The target is the SEC7 domain-containing protein from Gnathostomata: MLPPELGITILSYLNATDLCLAGCVWQDLGNDEYLWQGLCKSTWGHCSIYNKRLPAGFSYRRLYLQLDEGSLTFNANPQEGISYFMSKGILVDHPKELAKFIFYTRRLNWKMLRIYLDERRDVLDELVTLHNFSNQFLPNALRDFFRHIHAPEERGEYLETLITKFSHRFCTCNPALVRDLGLNPDAVYVLCYSLILLSIDLTSPHVKNKMSKREFIRNTRRAAHNVSEDFVGHLYDNIYLIGHVAA
The starting binder is a nanobody, numbered straight along the chain: DVQLVESGGGLVNPGGSLRLSCAASGRTLSTDSMGWFRQAPGKEREFVVAIGAVGLIMDAVSLEGRFTISRDNAKNTVYLQINSLRPEDTAVYYCASPRGFNLKNPKLEEAWSYWGQGTLVTVSS

Structure prediction before any mutation:
């Protein structure tokens, strides 16, 4: 027989399905509120309910099931999902709280998030401010941003908004780089657009003559005059070696 | 509806220069990309050059820098300066505009939604 402490440790590595199955064999451990609390907080890192007194009869096991159901509901219809979370007291209708919820989970479908954020630009603004781009190379920061807030396929105004907000946030996070390179949000916007175009060109299967490093430097510096050749060259190398910034 | 009207085509001697204009009218988005394509007799339409909303330029490498695009946002007009003209540059030149800002490759026709009727450039031998 395993010691109870070792049993709790083993169960702490399980997903929710496996913990439910373990509860069929080890009922006391499978219903452990400490394990369910860990699962909630590891899967949904921020909920408004975490900072409140829990109502009578509340359990983290039940919260997990509600979070999962609410996430599935959101992925079918964002407005219904948010309404579900609010009706359960999991979230409050405050842009910062909603942005934190979104930022600390990967359980929400990216197409549905895009629809929601396009409607809730106040939440989008808060979500952008949660990103810390300090000491990140520009293409890496942009990839991280788009991995979290997915680039739209077809809506130009929304994508321009995302790049604009990213550019301001990047400059805010990197004041020394901005000062040393003479950058500003407008210049970063141009660099990001250039990186996206390069990404598209290098990954397009039907394009015979892809953009060279020399062409990229020439084209980019034509629009962003004050950015050094060396810096733009490193941007090219990053895309060439690592790949698309908005995949 | 967006209308694109090319002008400036005509007959020119080898080694000469020509400037094409593309005036946009209607609900043209002044912040949109604009591009030039050409179609030589018996060939598929091919990409020449594009200019993006922020002034980024993408040009076809095979044209060896002889084609220069510029934009006058106040007039909602794009220009194509063609230098050192060769007989193989004989084609109908089309300007194009996308529906809006998008992530499609400007070198491909699928990135462009509005097209002009074209203007013929003939380079005599």
């Amino acid at each position: 027989m395993l010691p109870p402490e070792l049993g709790i440790t083993i169960l702490s590595y399980l997903n929710a399905t496996d913990l439910c199955l373990a509860g069929c064999v080890w009922q006391d451990l499978g219903n452990d509120e400490y394990l369910w609390q860990g699962l909630c907080k590891s899967t949904w890192g921020h909920c408004s309910i975490y900072n409140k007194r829990l109502p009578a009869g509340f359990s983290y096991r039940r919260l997990y099931l509600q979070l999962d159901e609410g996430s599935l509901t959101f992925n079918a219809n964002p407005q219904e999902g948010i309404s579900y979370f609010m009706s359960k007291g999991i979230l409050v209708d405050h842009p910062k709280e909603l942005a934190k919820f979104i930022f600390y989970t990967r359980r929400l479908n990216w197409k549905m998030l895009r629809i929601y954020l396009d409607e809730r630009r106040d939440v989008l603004d808060e979500l952008v401010t949660l990103h810390n781009f300090s000491n990140q190379f520009l293409p890496n920061a942009l990839r991280d941003f788009f991995r979290h807030i997915h680039a739209p396929e077809e809506r130009g105004e929304y994508l321009e908004t995302l790049i604009t907000k990213f550019s301001h946030r990047f400059c805010t996070c990197n004041p020394a780089l901005v000062r040393d390179l003479g950058l500003n949000p407008d210049a970063v916007y141009v660099l990001c657009y250039s990186l996206i175009l390069l990404s598209i060109d290098l990954t397009s299967p039907h394009v015979k003559n892809k953009m060279s490093k020399r062409e990229f430097i020439r084209n980019t510096r034509r629009a962003a005059h004050n950015v050094s050749e060396d810096f733009v060259g490193h941007l090219y190398d990053n895309i060439y070696l690592i790949g698309h910034v908005a995949a | 509806d967006v209308q694109l009207v090319e002008s400036g085509g005509g007959l020119v001697n080898p080694g000469g220069s020509l400037r094409l204009s593309c005036a946009a009218s209607g609900r043209t988005l002044s912040t949109d990309s604009m591009g030039w394509f050409r179609q030589a007799p018996g060939k598929e339409r091919e990409f020449v050059v594009a200019i993006g909303a922020v002034g980024l330029i993408m040009d076809a490498v095979s044209l060896e820098g002889r084609f220069t695009i510029s934009r006058d946002n106040a007039k909602n007009t794009v220009y194509l300066q063609i230098n050192s003209l060769r007989p193989e540059d004989t084609a109908v030149y089309y300007c194009a505009s996308p529906r809006g800002f998008n992530l499609k490759n400007p070198k491909l026709e699928e990135a462009w939604s509005y097209w002009g009727q074209g203007t013929l450039v003939t380079v005599s031998s």
Nothing here has been measured in the lab: the structures, and every verdict on whether a design binds better or worse, are computed predictions.

The first design makes four swaps in the binder's CDR3 loop, Phe101Arg/Leu103Gln/Asn105Thr/Leu108Val. The predicted effect is negative, so the starting nanobody stays the reference. There, Phe101 packs against the target's Gly156, Leu159, Glu160 and Tyr193, while Leu103 sits on Leu159, Ile196 and Ile200. Asn105 packs on Ile200 and hydrogen-bonds to Asp201 and Ser204, and Leu108 rests on Val207. The model cannot place the new side chains reliably. A likely factor is polarity, since Arg and Gln replace two greasy side chains in a largely greasy area, but four swaps at once leave the blame shared.

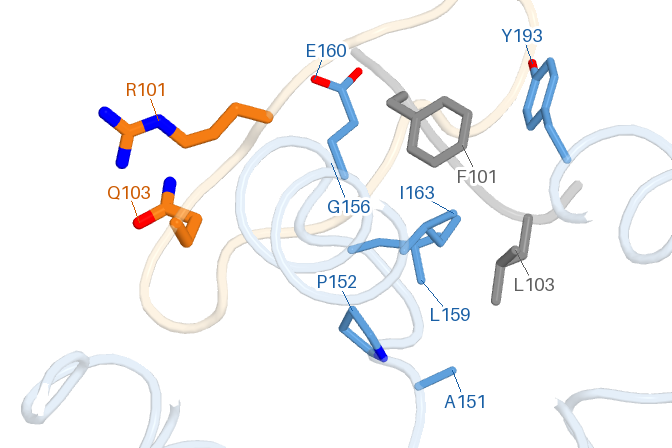
Binder swaps Phe101Arg and Leu103Gln, laid onto the earlier design's pose, with old side chains in gray, new ones in orange and target residues including Gly156, Leu159, Glu160 and Tyr193 in blue. Dashes in these pictures mark polar contacts in a single prediction; a bond that most other predictions lack is treated as absent in the text.

Next comes Leu56Asn/Phe101Arg, one swap in CDR2 and one in CDR3. The predicted effect is again negative, and the reference is unchanged. In the reference, Leu56 packs on the target's Tyr193, Ser194 and Leu197, and Phe101 covers its patch around Leu159 and Tyr193. No dependable position emerges for either replacement. Both swaps trade a hydrophobic side chain for a polar one, which probably weakens the packing around Tyr193, though the pair doesn't tell us which matters more.

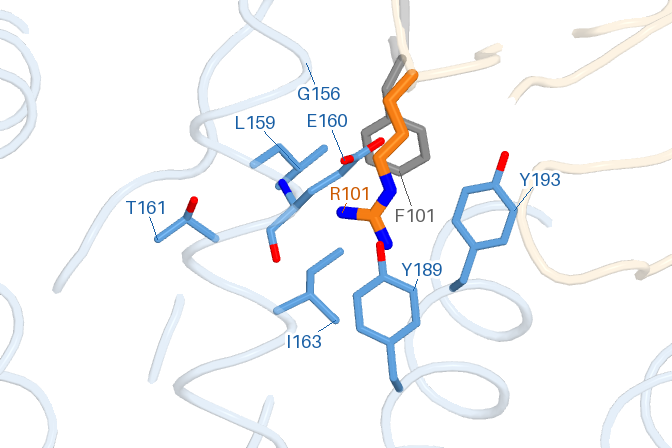
Binder swap Phe101Arg, laid onto the earlier design's pose, near target residues Gly156, Leu159, Glu160 and Tyr193.

Now a wider set: Ser33Tyr in CDR1, Gly52Glu and Ile57Thr in CDR2, and Leu108Tyr in CDR3. For this design the predicted effect is negative, and the reference holds. Before the swaps, Ser33 only grazes the target's Tyr193 and Gly52 has no lasting contact. Ile57 does more: its backbone hydrogen-bonds to Asn219 and its side chain packs on Arg222. Leu108 packs on Val207. Where the four new side chains would go is unclear, so the contacts can't say which swap does the harm.

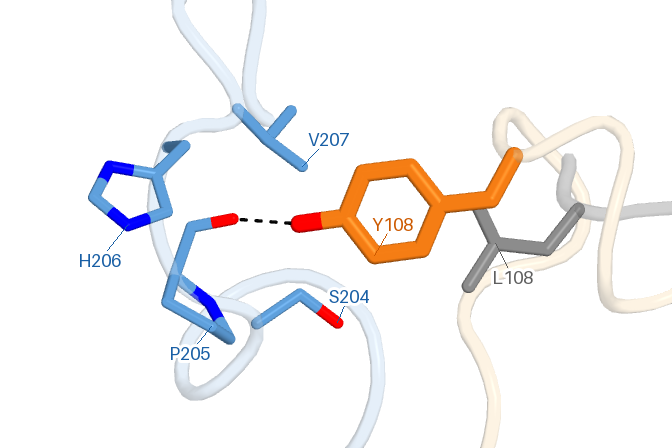
Binder swap Leu108Tyr near target residues Ser204, Pro205, His206 and Val207.

The following design is Met58Ser/Leu103Phe, in CDR2 and CDR3. The predicted effect is negative, so we keep the reference. Met58 packs on the target's Met211, and Leu103 on Leu159, Ile196 and Ile200. The modelled pose is too uncertain to show what replaces those contacts. Ser is smaller and more polar than Met, so it probably covers Met211 less well. Phe103 stays hydrophobic but is bulkier than Leu, and its share of the loss can't be separated out.

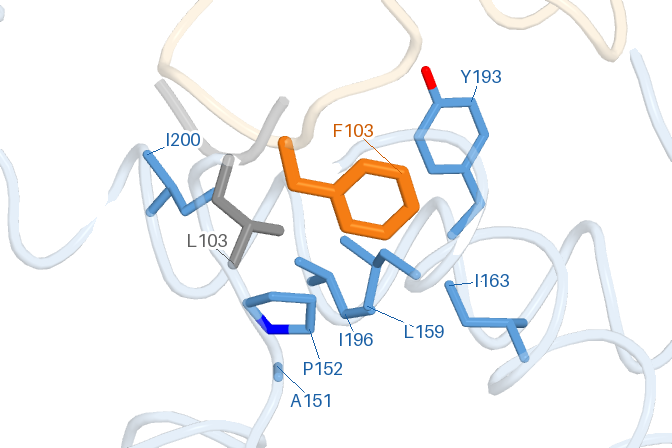
Binder swap Leu103Phe near target residues Leu159, Tyr193, Ile196 and Ile200.

Asp59Arg/Pro106Thr pairs another CDR2 position with another CDR3 position. The predicted effect is negative, and nothing is carried forward. In the reference, Asp59 forms a salt bridge with the target's Arg218, although it also sits close to Glu215, which has the same charge as itself. Pro106 packs on Leu197. Neither new side chain is placed with confidence. The plainest inference is about charge: Arg59 can't keep a salt bridge with Arg218, and would tend to repel it.

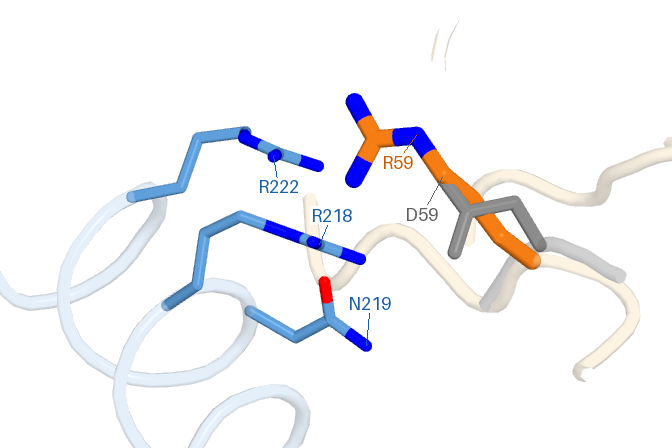
Binder swap Asp59Arg, laid onto the earlier design's pose, near target residues Arg218, Asn219 and Arg222.

Position 59 returns in Asp59Asn/Phe101Pro/Asn105Val/Leu108Phe. Here too the predicted effect is negative, and the reference stands. The contacts at stake are the Asp59 salt bridge to the target's Arg218, Phe101's packing around Leu159 and Tyr193, Asn105's hydrogen bonds to Asp201 and Ser204, and Leu108's packing on Val207. The new arrangement isn't resolved. Asn59 is uncharged and Val105 has no polar side-chain group, so the salt bridge and those hydrogen bonds are probably lost, but the cost of each swap remains unknown.

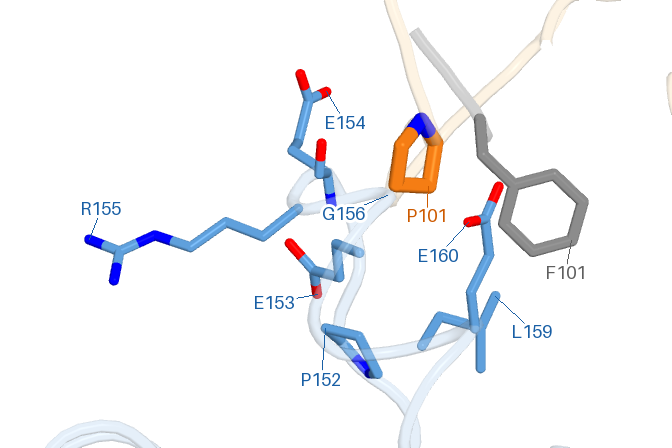
Binder swap Phe101Pro, laid onto the earlier design's pose, near target residues Glu154, Arg155, Gly156, Leu159 and Glu160.

A smaller change follows, Gly55Ala in CDR2 with Asn105His in CDR3. The predicted effect is negative, and the reference remains as it was. Gly55 only brushes the target's Ala223, whereas Asn105 packs on Ile200 and hydrogen-bonds to Asp201 and Ser204. The prediction gives no firm position for either new residue. His is larger than Asn and may not fit the same spot, but that is only a suspicion while Ala55 is present too.

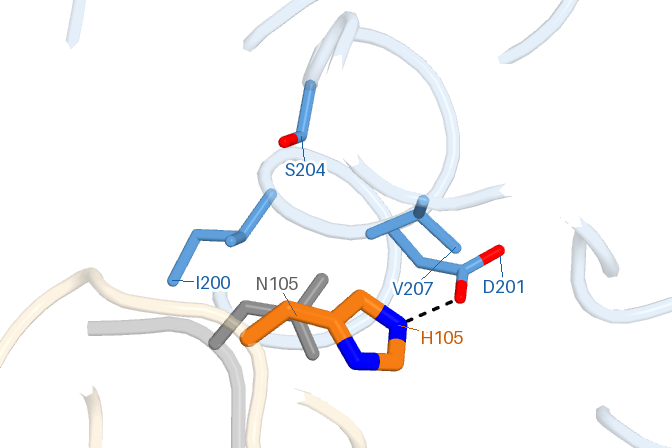
Binder swap Asn105His near target residues Ile200, Asp201, Ser204 and Val207.

Then we have Gly52Leu/Asn102Gly, in CDR2 and CDR3. The predicted effect is strongly positive, and this design becomes the new reference. Neither original residue has a steady contact with the target. Now Leu52 packs on the target's Leu197, and Gly102 lightly touches several residues, among them Glu153, Glu154 and Leu159. Phe101 gives up its packing on Gly156. The added greasy contact between Leu52 and Leu197 is a reasonable explanation, but the two swaps arrive together, so neither can take the credit alone.

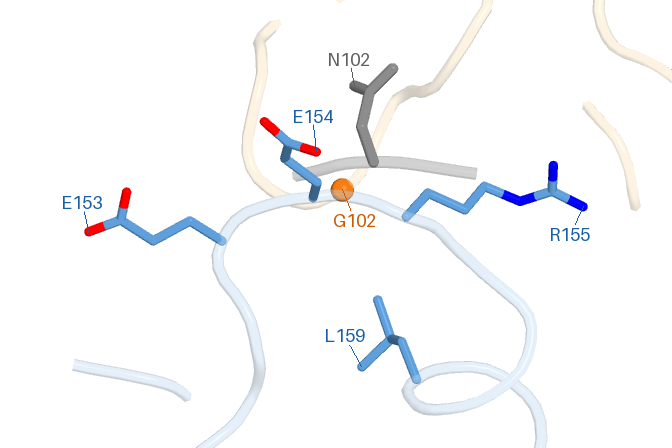
Binder swap Asn102Gly near target residues Glu153, Glu154, Arg155 and Leu159.

On that new reference we try Gly55Ser/Asn105Ser. The predicted effect is neutral, and the reference isn't replaced. Ser55 brushes the target's Ala223 just as Gly55 does. At 105 the picture changes: Asn packs on Ile200 and hydrogen-bonds to Asp201 and Ser204, while Ser only skims Ile200, Asp201 and Val207. Elsewhere, Leu108 picks up packing on His206. That gain may offset the weaker contacts of the shorter Ser105.

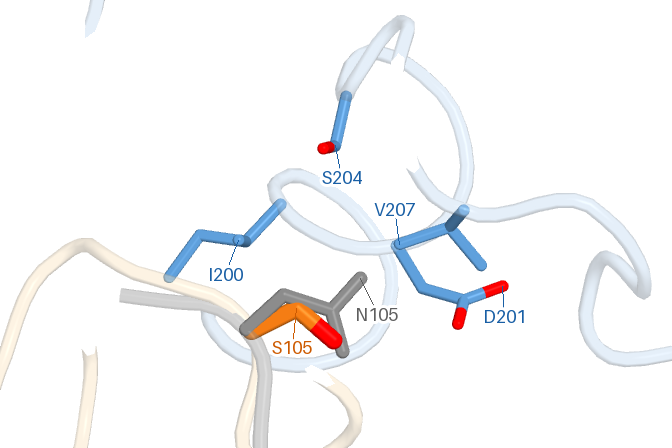
Binder swap Asn105Ser near target residues Ile200, Asp201, Ser204 and Val207.

The next design is Ala53Ser/Arg99Gly/Gly102Thr/Asn105His. The predicted effect is strongly negative, and the reference stays. In it, Ala53 in CDR2 makes light contact with the target's Arg155 and Tyr193. In CDR3, Arg99 has no steady partner, Gly102 touches the stretch around Glu153 to Leu159, and Asn105 holds its hydrogen bonds to Asp201 and Ser204. The swapped residues have no trustworthy placement. Losing Asn105's hydrogen bonds could contribute, yet the contacts don't explain why the drop is so large.

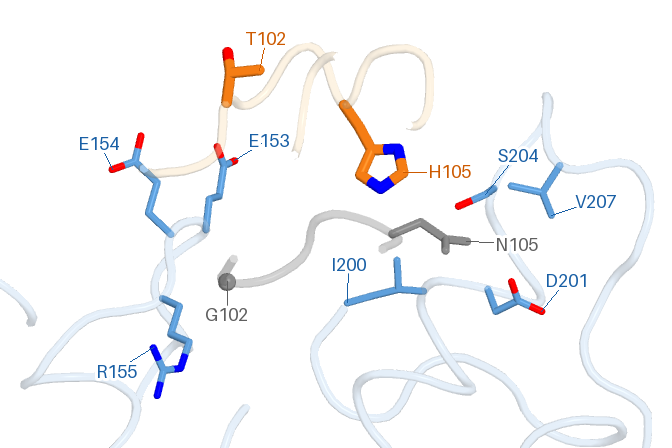
Binder swaps Asn105His and Gly102Thr, laid onto the earlier design's pose, near target residues Glu153, Glu154, Ile200, Asp201 and Ser204.

Four more CDR3 swaps come together in Gly100Ser/Phe101Tyr/Lys104Arg/Lys107Arg. The predicted effect is negative, so none is kept. The contacts make this a puzzle. Arg107 retains Lys107's salt bridge with the target's Asp201 and its hydrogen bond to the backbone of Asn209. Ser100 still touches Arg155, and Arg104 still touches Ile200. Tyr101 exchanges packing on Arg155 for packing on Glu154, plus a backbone-to-backbone hydrogen bond with Arg155. The binder's Asp32 even gains a salt bridge with Arg155. Nothing in these contacts accounts for the loss.

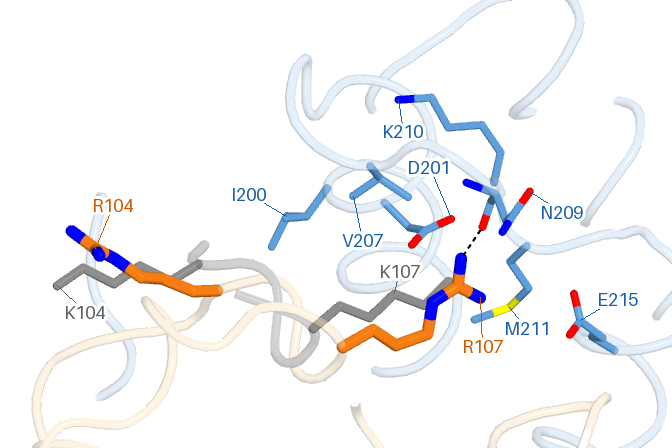
Binder swaps Lys107Arg and Lys104Arg near target residues Ile200, Asp201, Asn209 and Glu215.

Back in CDR2, the design is Val54Tyr/Leu56Asp. The predicted effect is strongly negative, and the reference survives. There, Val54 packs on the target's Tyr189 and Tyr193, and Leu56 packs on Tyr193, Ser194 and Ala223. The model offers no secure view of the new pair. Asp56 puts a negative charge where a greasy side chain was packing, which is a plausible source of trouble, though the bulkier Tyr54 may share in it.

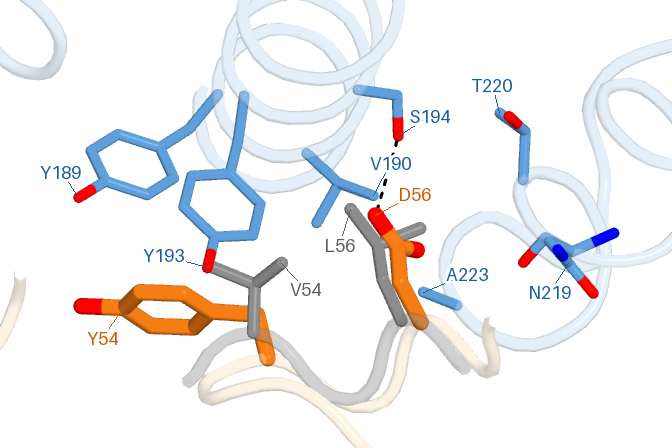
Binder swaps Leu56Asp and Val54Tyr near target residues Tyr189, Val190, Tyr193, Ser194 and Ala223.

Now Ser33Asn/Ala53Pro/Pro98Arg/Phe101Ile, spread over all three CDRs. The predicted effect is positive, and this design takes over as the reference. The swapped residues themselves do little: Asn33 grazes the target's Tyr193, Arg98 grazes Glu154, and Pro53 has no steady contact. Ile101 touches Tyr193 only lightly, where Phe101 packed on Arg155. The clearest gain is at an unswapped residue, Arg99, which now packs on Glu157 and forms a salt bridge with it. That pairing of opposite charges may explain the improvement, but we can't say which swap brings it about.

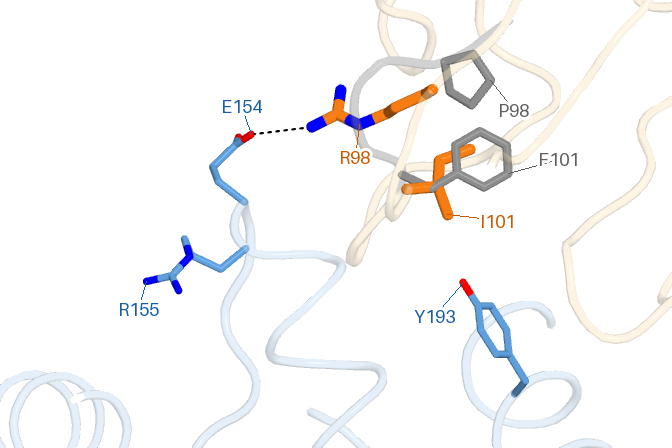
Binder swaps Phe101Ile and Pro98Arg near target residues Glu154, Arg155 and Tyr193.

With that reference in place, we test Gly55Asp/Ile57Thr, both in CDR2. The predicted effect is neutral, and the reference is retained. Asp55 brushes the target's Ala223, as Gly55 does. Ile57 packs on Arg222, whereas Thr57 hydrogen-bonds to Arg222 and, through its backbone, to Asn219. Polar contacts seem to stand in for the lost hydrophobic one, leaving the prediction about level.

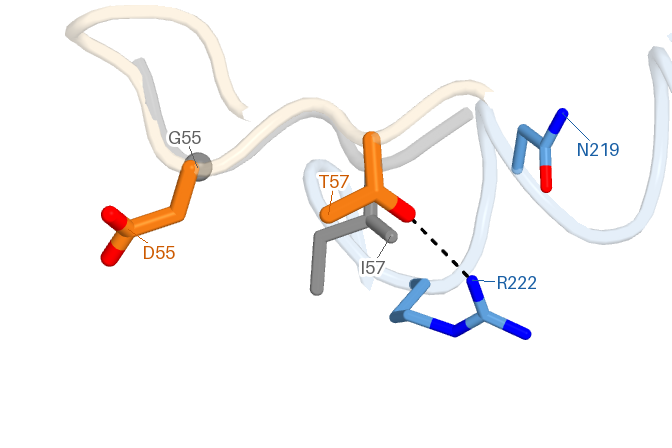
Binder swaps Ile57Thr and Gly55Asp near target residues Asn219 and Arg222.

Thr57 appears again in Val54Gly/Ile57Thr. The predicted effect is strongly negative, and the reference is kept. Val54 packs on the target's Tyr189 and Val190, but Gly54 merely skims Val190 and Ala223. Thr57 hydrogen-bonds to Arg222 as before. Farther away, Arg99 loses its contacts with Glu157, and Lys104 loses a salt bridge with Glu154. Since Thr57 is tolerated in the previous design, suspicion falls on Gly54, which has no side chain to pack, but this pair doesn't prove it.

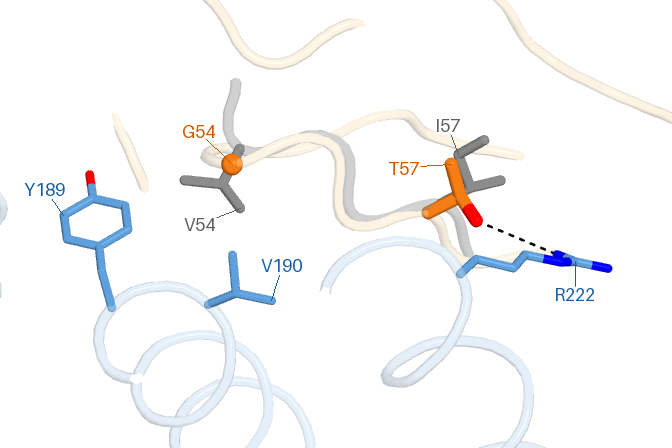
Binder swaps Val54Gly and Ile57Thr near target residues Tyr189, Val190 and Arg222.

So the best design overall is the one carrying Ser33Asn, Gly52Leu, Ala53Pro, Pro98Arg, Phe101Ile and Asn102Gly, with a large predicted gain over the start: DVQLVESGGGLVNPGGSLRLSCAASGRTLSTDNMGWFRQAPGKEREFVVAILPVGLIMDAVSLEGRFTISRDNAKNTVYLQINSLRPEDTAVYYCASRRGIGLKNPKLEEAWSYWGQGTLVTVSS

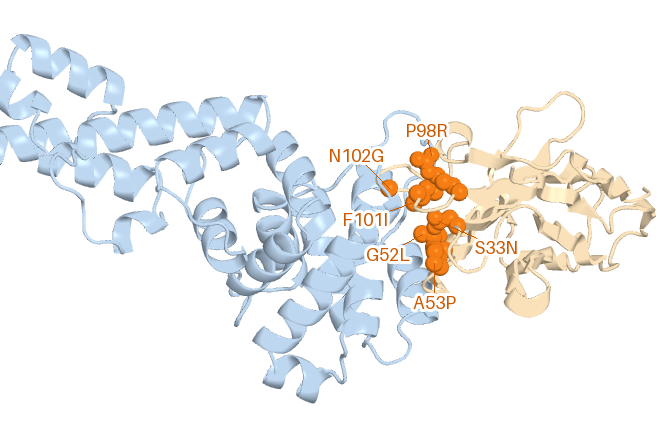
The whole final complex, with the target in pale blue, the binder in pale orange and the side chains that differ from the start as orange spheres.

What does this target want from a binder? The predictions favor a greasy CDR2 surface against the target's Tyr189, Val190, Tyr193, Leu197 and Ala223. Leu52, Val54 and Leu56 provide it in the final model, and the designs that put Asn or Asp at 56, or Tyr or Gly at 54, all fare worse, though always with a companion swap. Next to that surface, a negative charge at 59 suits Arg218; both designs that remove it lose ground. Position 57 is more forgiving, since Ile and Thr can each engage Arg222.

In CDR3, positive charges match the target's acidic residues: Arg99 with Glu157, Lys104 with Glu154, and Lys107 with Asp201. Arg at 107 keeps the same contacts, but in a design that does worse for unclear reasons. Asn105 is the safest choice beside Asp201 and Ser204. Ser there is roughly neutral in one design, while the designs with Thr, Val or His all decline. Leu103 and Leu108 are also best left alone on present evidence, as each replacement belongs to a weaker design. At 101, Ile appears in an improved design, whereas Arg, Pro and Tyr appear only in weaker ones.

What to avoid, then, is polarity or charge in the greasy CDR2 patch, a lost or reversed charge at 59, and casual changes at 105. Most swaps were tested in company, and the final interface is predicted with only moderate confidence, so these are leanings to test at the bench, where actual binding remains unknown.